# Reading a nanobody interface with the thioester hydrolase YbgC

Target, the bacterial acyl-CoA thioester hydrolase YbgC: MLETLTPIRVRYAETDAMGIVHHAVYPVWMELGRSEFLRAQGQGYSEWEAQGIFMSVGELKVRYRSPARYDELVQVRTWLKEAGRRRVVFGYEVTRDGQRLAEGESIHIVTGPDGRARVLPDALLAQVAGAVRS

Starting binder, a 122-residue nanobody: EVQLLESGGGEVQPGGSLRLSCAASGFTLGDYTMSWYRQAPGKQREWVSVITADGNIRYAESVKGRFTISRDNAKNTLYLQMSSLRAEDTAVYYCTSVTEDDEDPDELSLYWGQGTLVTVKP

Computed backbone of the complex, before any changes:
């Protein structure tokens, strides 16, 4: 899969007093999109972790364009921008009815369960490398 | 010059079998991680199977138990034995090679074959 679309119904708890989704919610939605993207490649996070491979967030960038509101249906578009032995980079676009609400990028460092840097095994890398979208 | 040439596609009935071949030239296939990908009509490309240089093999859940990846290093050829084929297996199948980038060995380059069409009749 070169990209996944993850539908999210905005929940009341995700909004602030003005009825607008709090800016800190978008990273959570992006994490869900990332998890569903890997599942679509044939292995989810749990199988990677069973092999001692974790992806720790090193950087996260979010650019906000327009607000989302309670009970709206949004889509998180997730794709893989880069996949290497030591790091993985995801791209994100959050939309409502085709209108861009936010966009983002996350850089992940490959680590073991002890938090130390690891090299992504070739078998896992080969699984995702063909899904890279520039 | 690196080249990957797939063959063995065709039409098959549900439950049938096919063996795909991928002839490699310009490099030694056994030194690199090799994969099969597929792209169904109107769908995005998806990973199918991998064999690493040291012989570790993995499969996508959708094909596990039905497909077998193998290689013949003497012939420099990768294989995909497909059995118990289903309509959802209809796709163009691509052979890939994962190599290091010439400028940055932590970066990867993928080489792709032209693909071979597998059609499983409804």
């Amino acid at each position: 899969m070169l990209e996944t679309l993850t539908p999210i119904r905005v929940r009341y708890a995700e909004t602030d007093a003005m009825g607008i989704v709090h800016h800190a919610v978008y990273p959570v939605w992006m994490e869900l999109g990332r998890s569903e993207f890997l599942r679509a490649q044939g292995q989810g996070y749990s199988e990677w972790e069973a092999q001692g491979i974790f992806m720790s967030v090193g950087e996260l960038k979010v650019r906000y364009r327009s607000p989302a509101r309670y009970d709206e249906l949004v889509q998180v578009r997730t794709w893989l921008k880069e996949a290497g032995r030591r790091r993985v980079v995801f791209g994100y676009e959050v939309t409502r009815d085709g209108q861009r609400l936010a966009e983002g990028e996350s850089i992940h460092i490959v680590t073991g369960p002890d938090g130390r840097a690891r090299v992504l095994p070739d078998a896992l890398l080969a699984q995702v490398a063909g899904a890279v979208r520039s | 010059e690196v080249q990957l040439l797939e063959s063995g596609g065709g039409e098959v009935q549900p439950g049938g079998s096919l063996r795909l071949s991928c002839a490699a030239s310009g490099f030694t296939l056994g030194d690199y991680t090799m994969s099969w990908y597929r792209q169904a009509p109107g769908k995005q490309r998806e990973w199918v199977s991998v064999i690493t240089a040291d012989g570790n093999i993995r499969y996508a859940e959708s094909v596990k138990g039905r497909f077998t990846i193998s290689r013949d290093n003497a012939k420099n050829t990768l294989y995909l034995q497909m059995s118990s084929l289903r309509a959802e297996d209809t796709a163009v199948y691509y052979c890939t090679s994962v190599t290091e980038d010439d400028e940055d060995p932590d970066e990867l380059s993928l080489y792709w074959g032209q693909g071979t069409l597998v059609t499983v009749k409804p």

The site on the target includes a helix from Asp122 to Gly130, a strand and loop stretch from Glu82 to Arg87, a patch around Gln43 and Gln51, and the N-terminus. The nanobody meets it with its framework and its variable loops, the CDRs. All replacements are in the binder, and numbering is sequential along each chain, following no antibody scheme. Every structure and outcome here is a computed prediction, with no measurement behind it.

## Round 1

What's the verdict on Thr33Ser + Leu108Asn, made in the starting design?

Result: Unfavourable, with weaker predicted binding. Leu108 in CDR3 rests against the target's Leu125, while Thr33 in CDR1 only grazes the helix. The variant cannot be placed reliably. Polar asparagine may suit a hydrophobic neighbour poorly, though the two replacements are not separated. The starting design remains the running best.

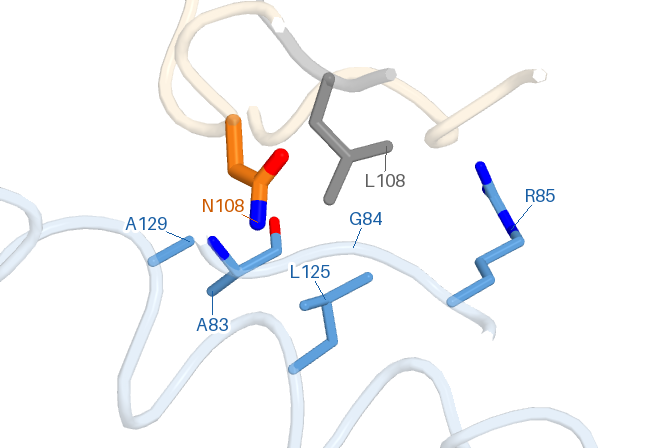
Leu108Asn overlaid on the earlier pose near target Leu125 and Ala129, with the old side chain gray, the new one orange and target residues blue. Each close-up shows one of several predicted models, with close polar atoms joined by dashes; the discussion ignores those that don't recur across predictions.

## Round 2

Does the Thr33Tyr + Thr52Tyr + Leu108Trp variant outperform the running best at binding?

Result: No, it is predicted to underperform. Thr52 in CDR2 lies against the target's Asp122 and Ala123, so all three positions face the same helix. Three large aromatic side chains could crowd it, but there is no dependable pose to confirm this.

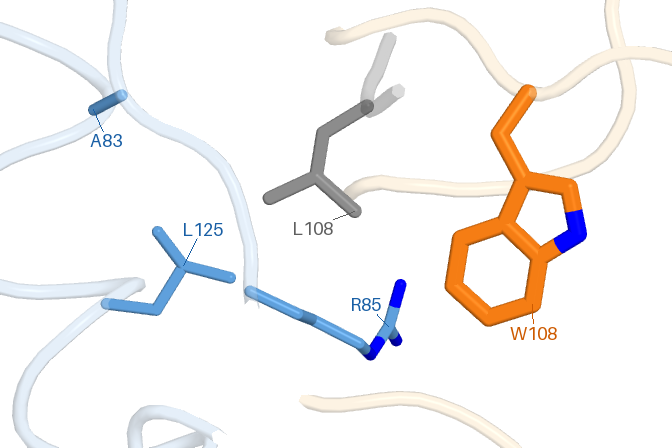
Leu108Trp overlaid on the earlier pose, with target Ala83, Arg85 and Leu125.

## Round 3

Is binding impaired by Asn56Val + Glu100Asn + Glu107Arg?

Result: Not at all; predicted binding is enhanced. In CDR3, Asn100 hydrogen-bonds to the target's Arg85, which Glu100 only brushes, and Arg107 lies against the target's Glu82, removing a close pairing of negative charges. In CDR2, Val56 lightly touches target Ala123, where asparagine has no steady contact.

The binder loses hydrogen bonds from Tyr37 to the target's Gln127 backbone and from Arg58 to target Gln43. The gains apparently outweigh this, though no single replacement can take the credit. All three carry forward.

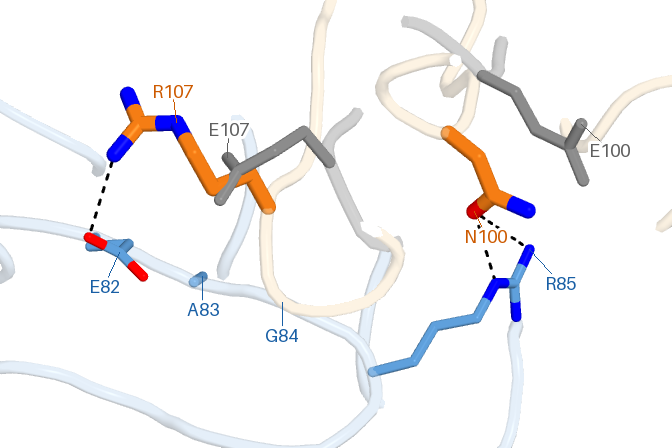
Glu107Arg and Glu100Asn beside target Glu82 to Arg85.

## Round 4

What's the verdict on Val98Ala?

Result: Strongly favourable: predicted binding improves greatly. Val98 in CDR3 presses on the target's Ala126, whereas alanine makes no steady contact. Binder Pro105 and Asp106 gain backbone-mediated hydrogen bonds with target Arg85, while binder Thr33 loses a hydrogen bond to target Asp122 and binder Val50 leaves Ala126. The smaller side chain may let CDR3 settle better against the target loop. Ala98 joins the running best.

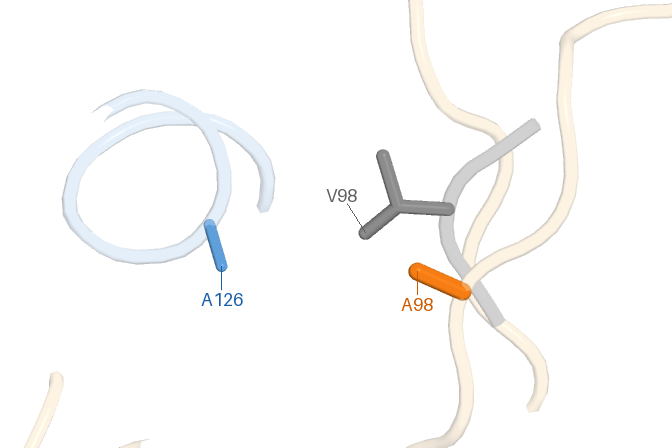
Val98Ala beside target Ala126.

## Round 5

Does the Arg58Lys + Arg107Glu + Leu110Asp variant outperform the running best?

Result: No, it underperforms badly in the prediction and has no reliable pose. In the running best, Arg58 in CDR2 hydrogen-bonds to target Gln51 and leans on target Ala123, Arg107 skims target Glu82 to Arg85, and Leu110 in CDR3 covers target Ala129. A charged aspartate against that alanine is one plausible cost.

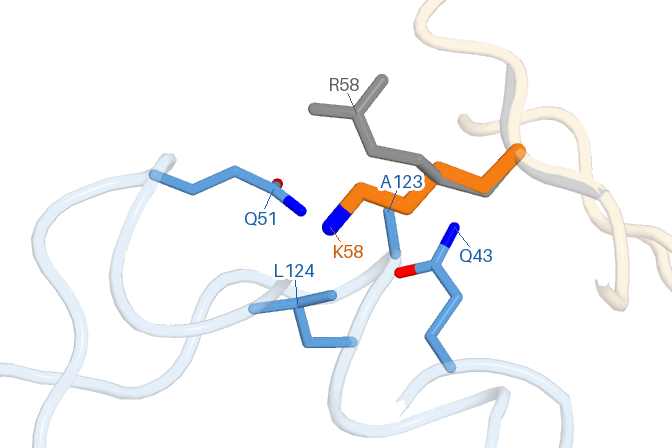
Arg58Lys overlaid on the earlier pose, with target Gln43, Gln51 and Ala123.

## Round 6

Is binding impaired by Val50Pro + Asp106Gly + Arg107Ser?

Result: Yes, predicted binding is severely impaired. Asp106 hydrogen-bonds to the target loop and forms a salt bridge with its Arg86, and glycine has no side chain for that work. Proline may also distort CDR2 where Val50 meets target Ala123, while serine shortens the reach of position 107. With the variant's placement uncertain, these remain inferences.

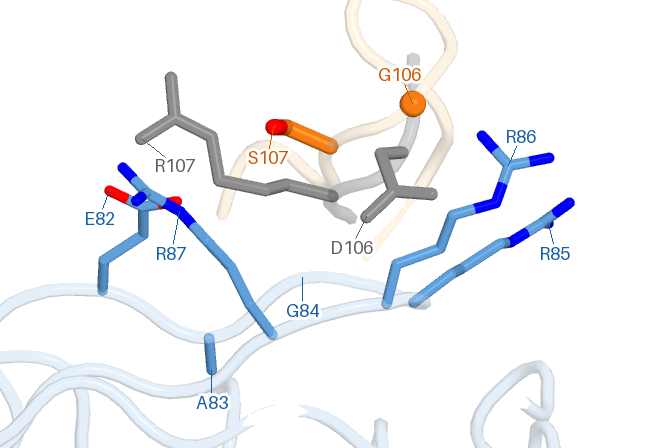
Asp106Gly and Arg107Ser along target Glu82 to Arg87.

## Round 7

What's the verdict on Thr33Ala + Arg58Lys + Arg107Glu?

Result: Unfavourable, with much weaker predicted binding and no trustworthy pose. Alanine removes the hydroxyl of Thr33 near the helix, lysine may fail to reproduce arginine's hydrogen bond to target Gln51, and glutamate returns a negative charge near target Glu82. The last two replacements also appear in round 5, but neither round isolates them.

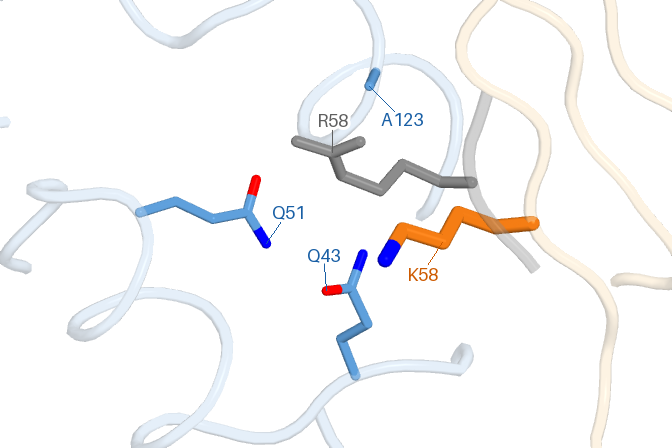
Arg58Lys with target Gln43, Gln51 and Ala123.

## Round 8

Does the Thr33Phe + Thr52Leu + Asn100Gln variant outperform the running best?

Result: No, its modelled binding is weaker. Phe33 makes fuller contact with target Asp122 and Ala126, Leu52 keeps threonine's partners, and binder Val50 regains Ala126. However, Gln100 loses the hydrogen bond to target Arg85, and binder Pro105 and Asp106 give up the bonds gained in round 4. Extra packing on the helix seems not to repay a looser hold on the loop.

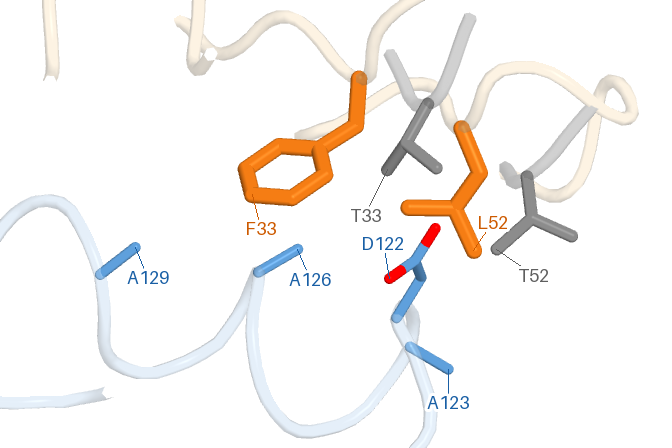
Thr33Phe and Thr52Leu facing target Asp122, Ala123 and Ala126.

## Round 9

Is binding impaired by Thr52His + Arg107His + Leu110Trp?

Result: Yes, heavily, according to the prediction. Thr52 and Leu110 sit against opposite ends of the target helix, where bulky rings may not fit, and histidine at 107 lacks arginine's reach and dependable positive charge. No convincing pose emerges to distinguish these possibilities.

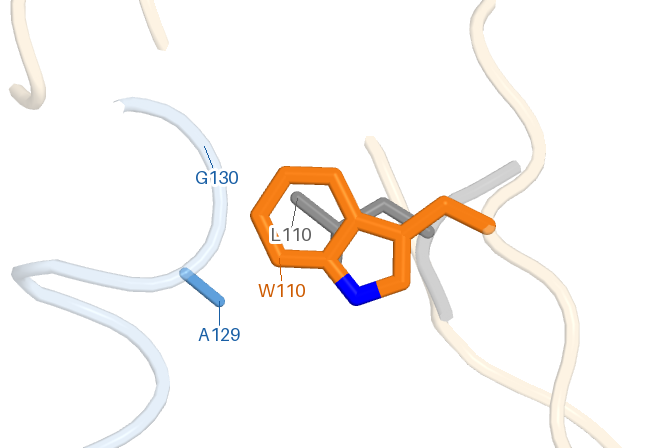
Leu110Trp overlaid on the earlier pose, with target Ala129 and Gly130.

## Round 10

What's the verdict on Arg107Phe?

Result: Unfavourable, with far weaker computed binding. Arg107 only skims the target from Glu82 to Arg85, yet this replacement alone leaves the binder without a reliable placement. Such light contacts do not explain so large a loss, although a rigid hydrophobic ring may be ill suited to these charged neighbours.

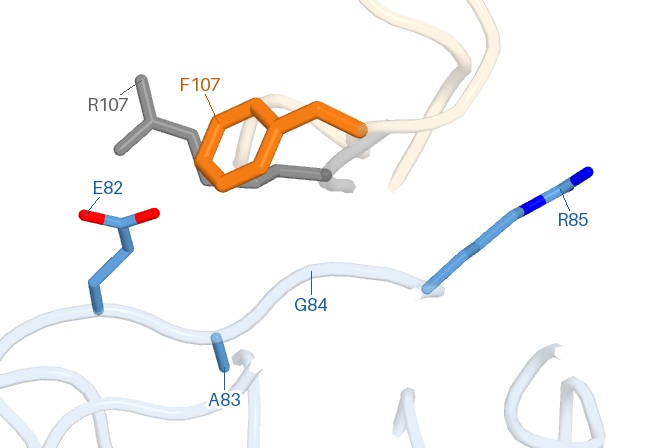
Arg107Phe beside target Glu82 to Arg85.

## Round 11

Does the Val56Asn variant outperform the running best?

Result: No, it is predicted to underperform by a wide margin, and its pose is uncertain. This reverses one part of round 3 and shows that Val56 matters in the running best. Its faint touch on target Ala123 hardly accounts for the effect, so valine may also help shape CDR2.

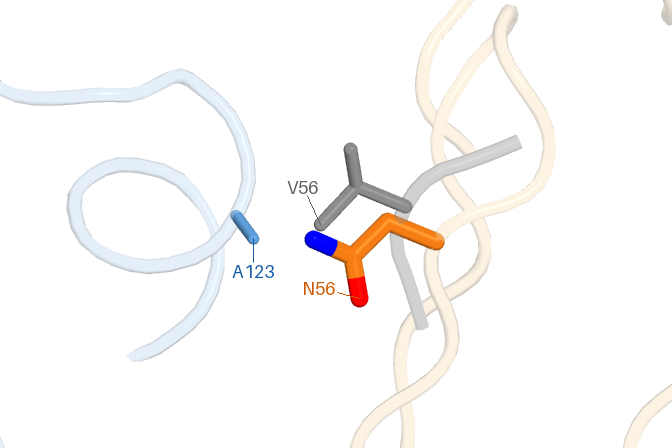
Val56Asn beside target Ala123.

## Round 12

Is binding impaired by Val56Tyr + Asp106Tyr?

Result: Yes, expected binding falls sharply. Tyrosine at 106 cannot form aspartate's salt bridge with target Arg86, and tyrosine at 56 puts a large ring where valine just reaches target Ala123. Either could be responsible, and the variant offers no credible pose to inspect.

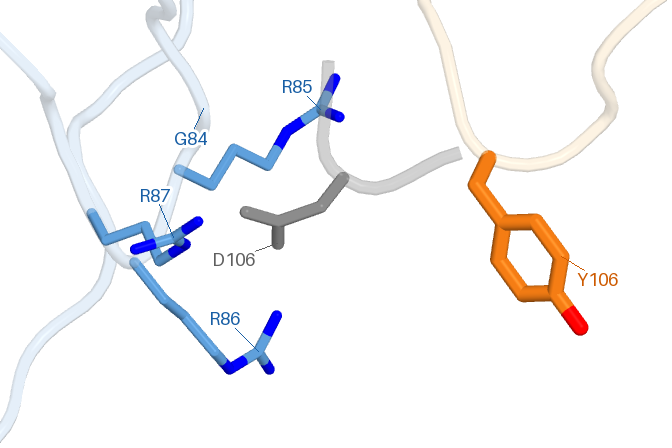
Asp106Tyr overlaid on the earlier pose, with target Gly84 to Arg87.

## Round 13

What's the verdict on Asp106Leu + Leu108Trp?

Result: Unfavourable, with much weaker predicted binding. Leu108 contacts target Leu125 and Ala129, whereas tryptophan spreads across target Arg85, Asp122, Leu125 and Ala126. Leu106 keeps a backbone hydrogen bond with Arg85 and still lies against target Arg86, but the salt bridge and its other hydrogen bonds disappear, as does the bond from binder Pro105. As in round 8, broader packing appears unable to replace polar contacts with the loop.

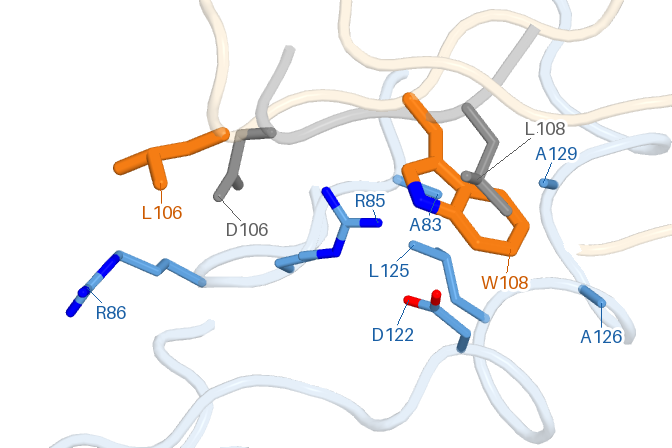
Asp106Leu and Leu108Trp with target Arg85, Arg86, Asp122, Leu125 and Ala126.

## Round 14

Does the Ser35Asn variant outperform the running best?

Result: No, its predicted binding is far weaker. Ser35 in CDR1 makes only glancing contact with target Ala126. There may be too little room for the larger asparagine, but the variant cannot be positioned well enough to show a clash.

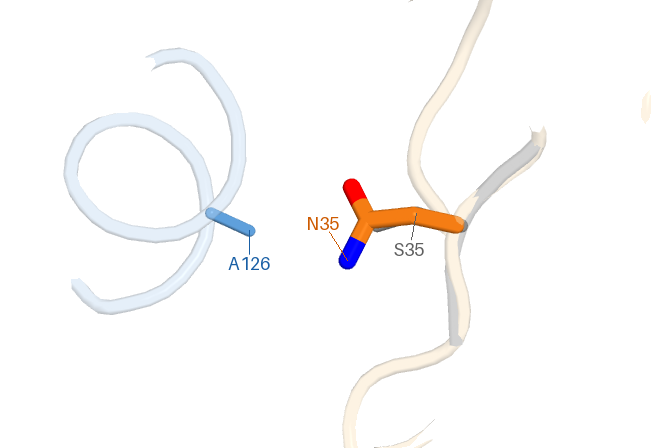
Ser35Asn overlaid on the earlier pose, with target Ala126.

## Round 15

Is binding impaired by Arg107Tyr + Leu108Phe?

Result: Yes, modelled binding is greatly impaired, and no dependable pose results. A ring at 107 echoes round 10 and might suffice to explain the loss. Phenylalanine at 108 stays hydrophobic but may fit target Leu125 and Ala129 less well than branched leucine.

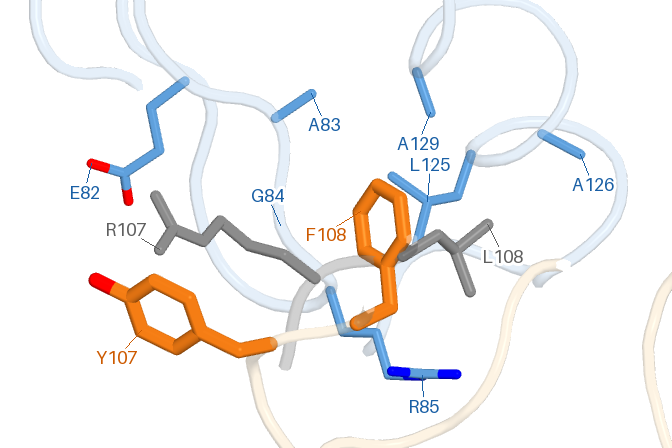
Arg107Tyr and Leu108Phe with target Glu82 to Arg85, Leu125 and Ala129.

## Round 16

What's the verdict on Thr52Asn?

Result: Unfavourable, with a large drop in predicted binding. Threonine offers a methyl group and a hydroxyl on a compact branch, plausibly a good match for target Ala123 and Asp122. Asparagine keeps the polarity but loses that shape. Its own contacts are unknown because the variant's placement is unresolved.

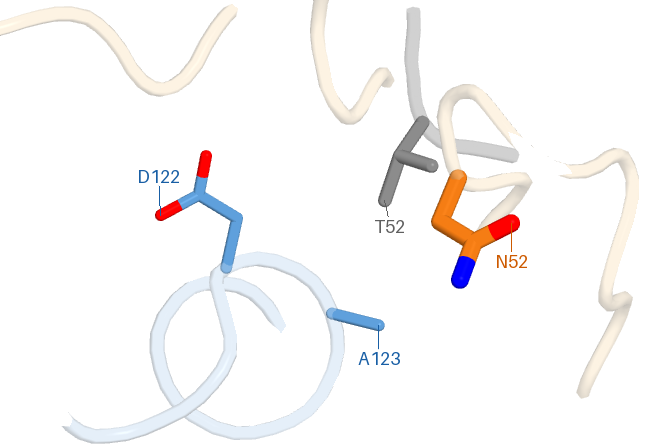
Thr52Asn facing target Asp122 and Ala123.

## Round 17

Does the Arg58Asn + Arg107Glu variant outperform the running best?

Result: Yes, it is predicted to outperform. Asn58 gives up arginine's contact with target Ala123 but hydrogen-bonds to target Gln43 as well as Gln51. Binder Ala60 now meets target Gly42, binder Glu61 hydrogen-bonds to Gln43, and binder Val50 regains target Ala126. The shorter side chain may let this edge of the nanobody draw closer.

Glu107 rests on target Ala83 despite the like charge of nearby Glu82, so it is unlikely to explain rounds 5 and 7 by itself. The two replacements share the credit, and both carry forward.

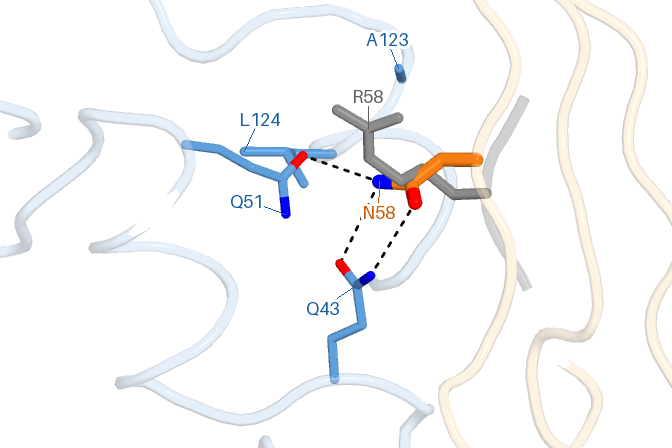
Arg58Asn with target Gln43, Gln51 and Ala123.

## Round 18

Is binding impaired by Val56Glu + Glu107Gly + Leu108Tyr?

Result: Yes, predicted binding is severely impaired. Glu56 lies against target Ala123, Gly107 loses target Ala83 and only grazes the loop's Arg85, and Tyr108 keeps leucine's partners. Elsewhere, binder Asn58, Tyr59 and Ala60 lose their links to target Gln51, Gln43 and Gly42, respectively. A charge beside nonpolar Ala123 may displace CDR2, though any of the replacements could contribute. None is kept.

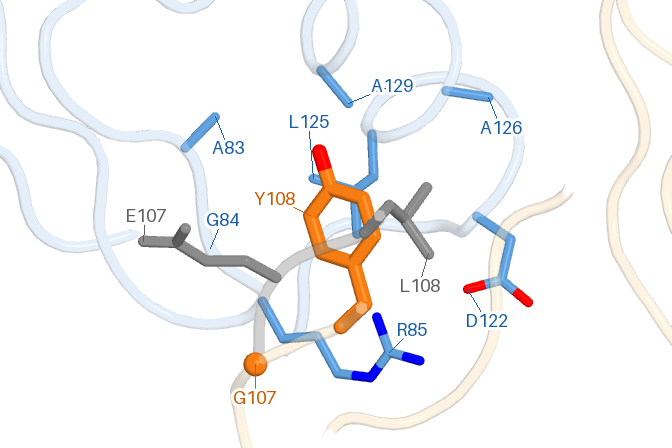
Glu107Gly and Leu108Tyr with target Ala83, Arg85, Leu125 and Ala129.

## The overall best design

The round 17 design ranks highest, with far better predicted binding than the start. It carries Asn56Val + Arg58Asn + Val98Ala + Glu100Asn, and position 107 is back to its original glutamate.

Final sequence: EVQLLESGGGEVQPGGSLRLSCAASGFTLGDYTMSWYRQAPGKQREWVSVITADGVINYAESVKGRFTISRDNAKNTLYLQMSSLRAEDTAVYYCTSATNDDEDPDELSLYWGQGTLVTVKP

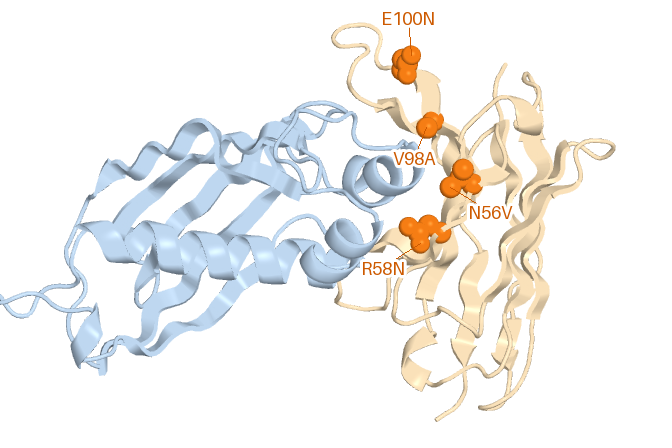
The final complex, with the target pale blue, the binder pale orange and side chains that differ from the start as orange spheres.

## What this target wants from a binder

At the target's Arg85 and Arg86, the predictions favour short polar partners in CDR3. Asp106 supplies a salt bridge and hydrogen bonds, supported by Asn100 and the Pro105 backbone. A small alanine at binder position 98 appears to help these contacts form.

Along the target helix, they favour modestly sized, largely nonpolar binder side chains: Val50, Thr52, Val56, Leu108 and Leu110. At the target's Gln43 and Gln51, the best design uses Asn58 for hydrogen bonding, with Tyr59, Ala60 and Glu61 extending the contact. Framework residues Tyr37, Gln44, Arg45, Trp47 and Trp112 meet the helix and N-terminus, but no alternatives are tested there.

The clearest things to avoid, each tested alone, are asparagine at binder positions 35, 52 or 56 and phenylalanine at 107, a position that accommodates either charge in the improved designs. Every variant that replaces Asp106 or puts an aromatic ring at 108 also ranks lower, although always alongside other replacements. Overall, the predictions favour preserving the polar hold on the loop over adding bulk against the helix.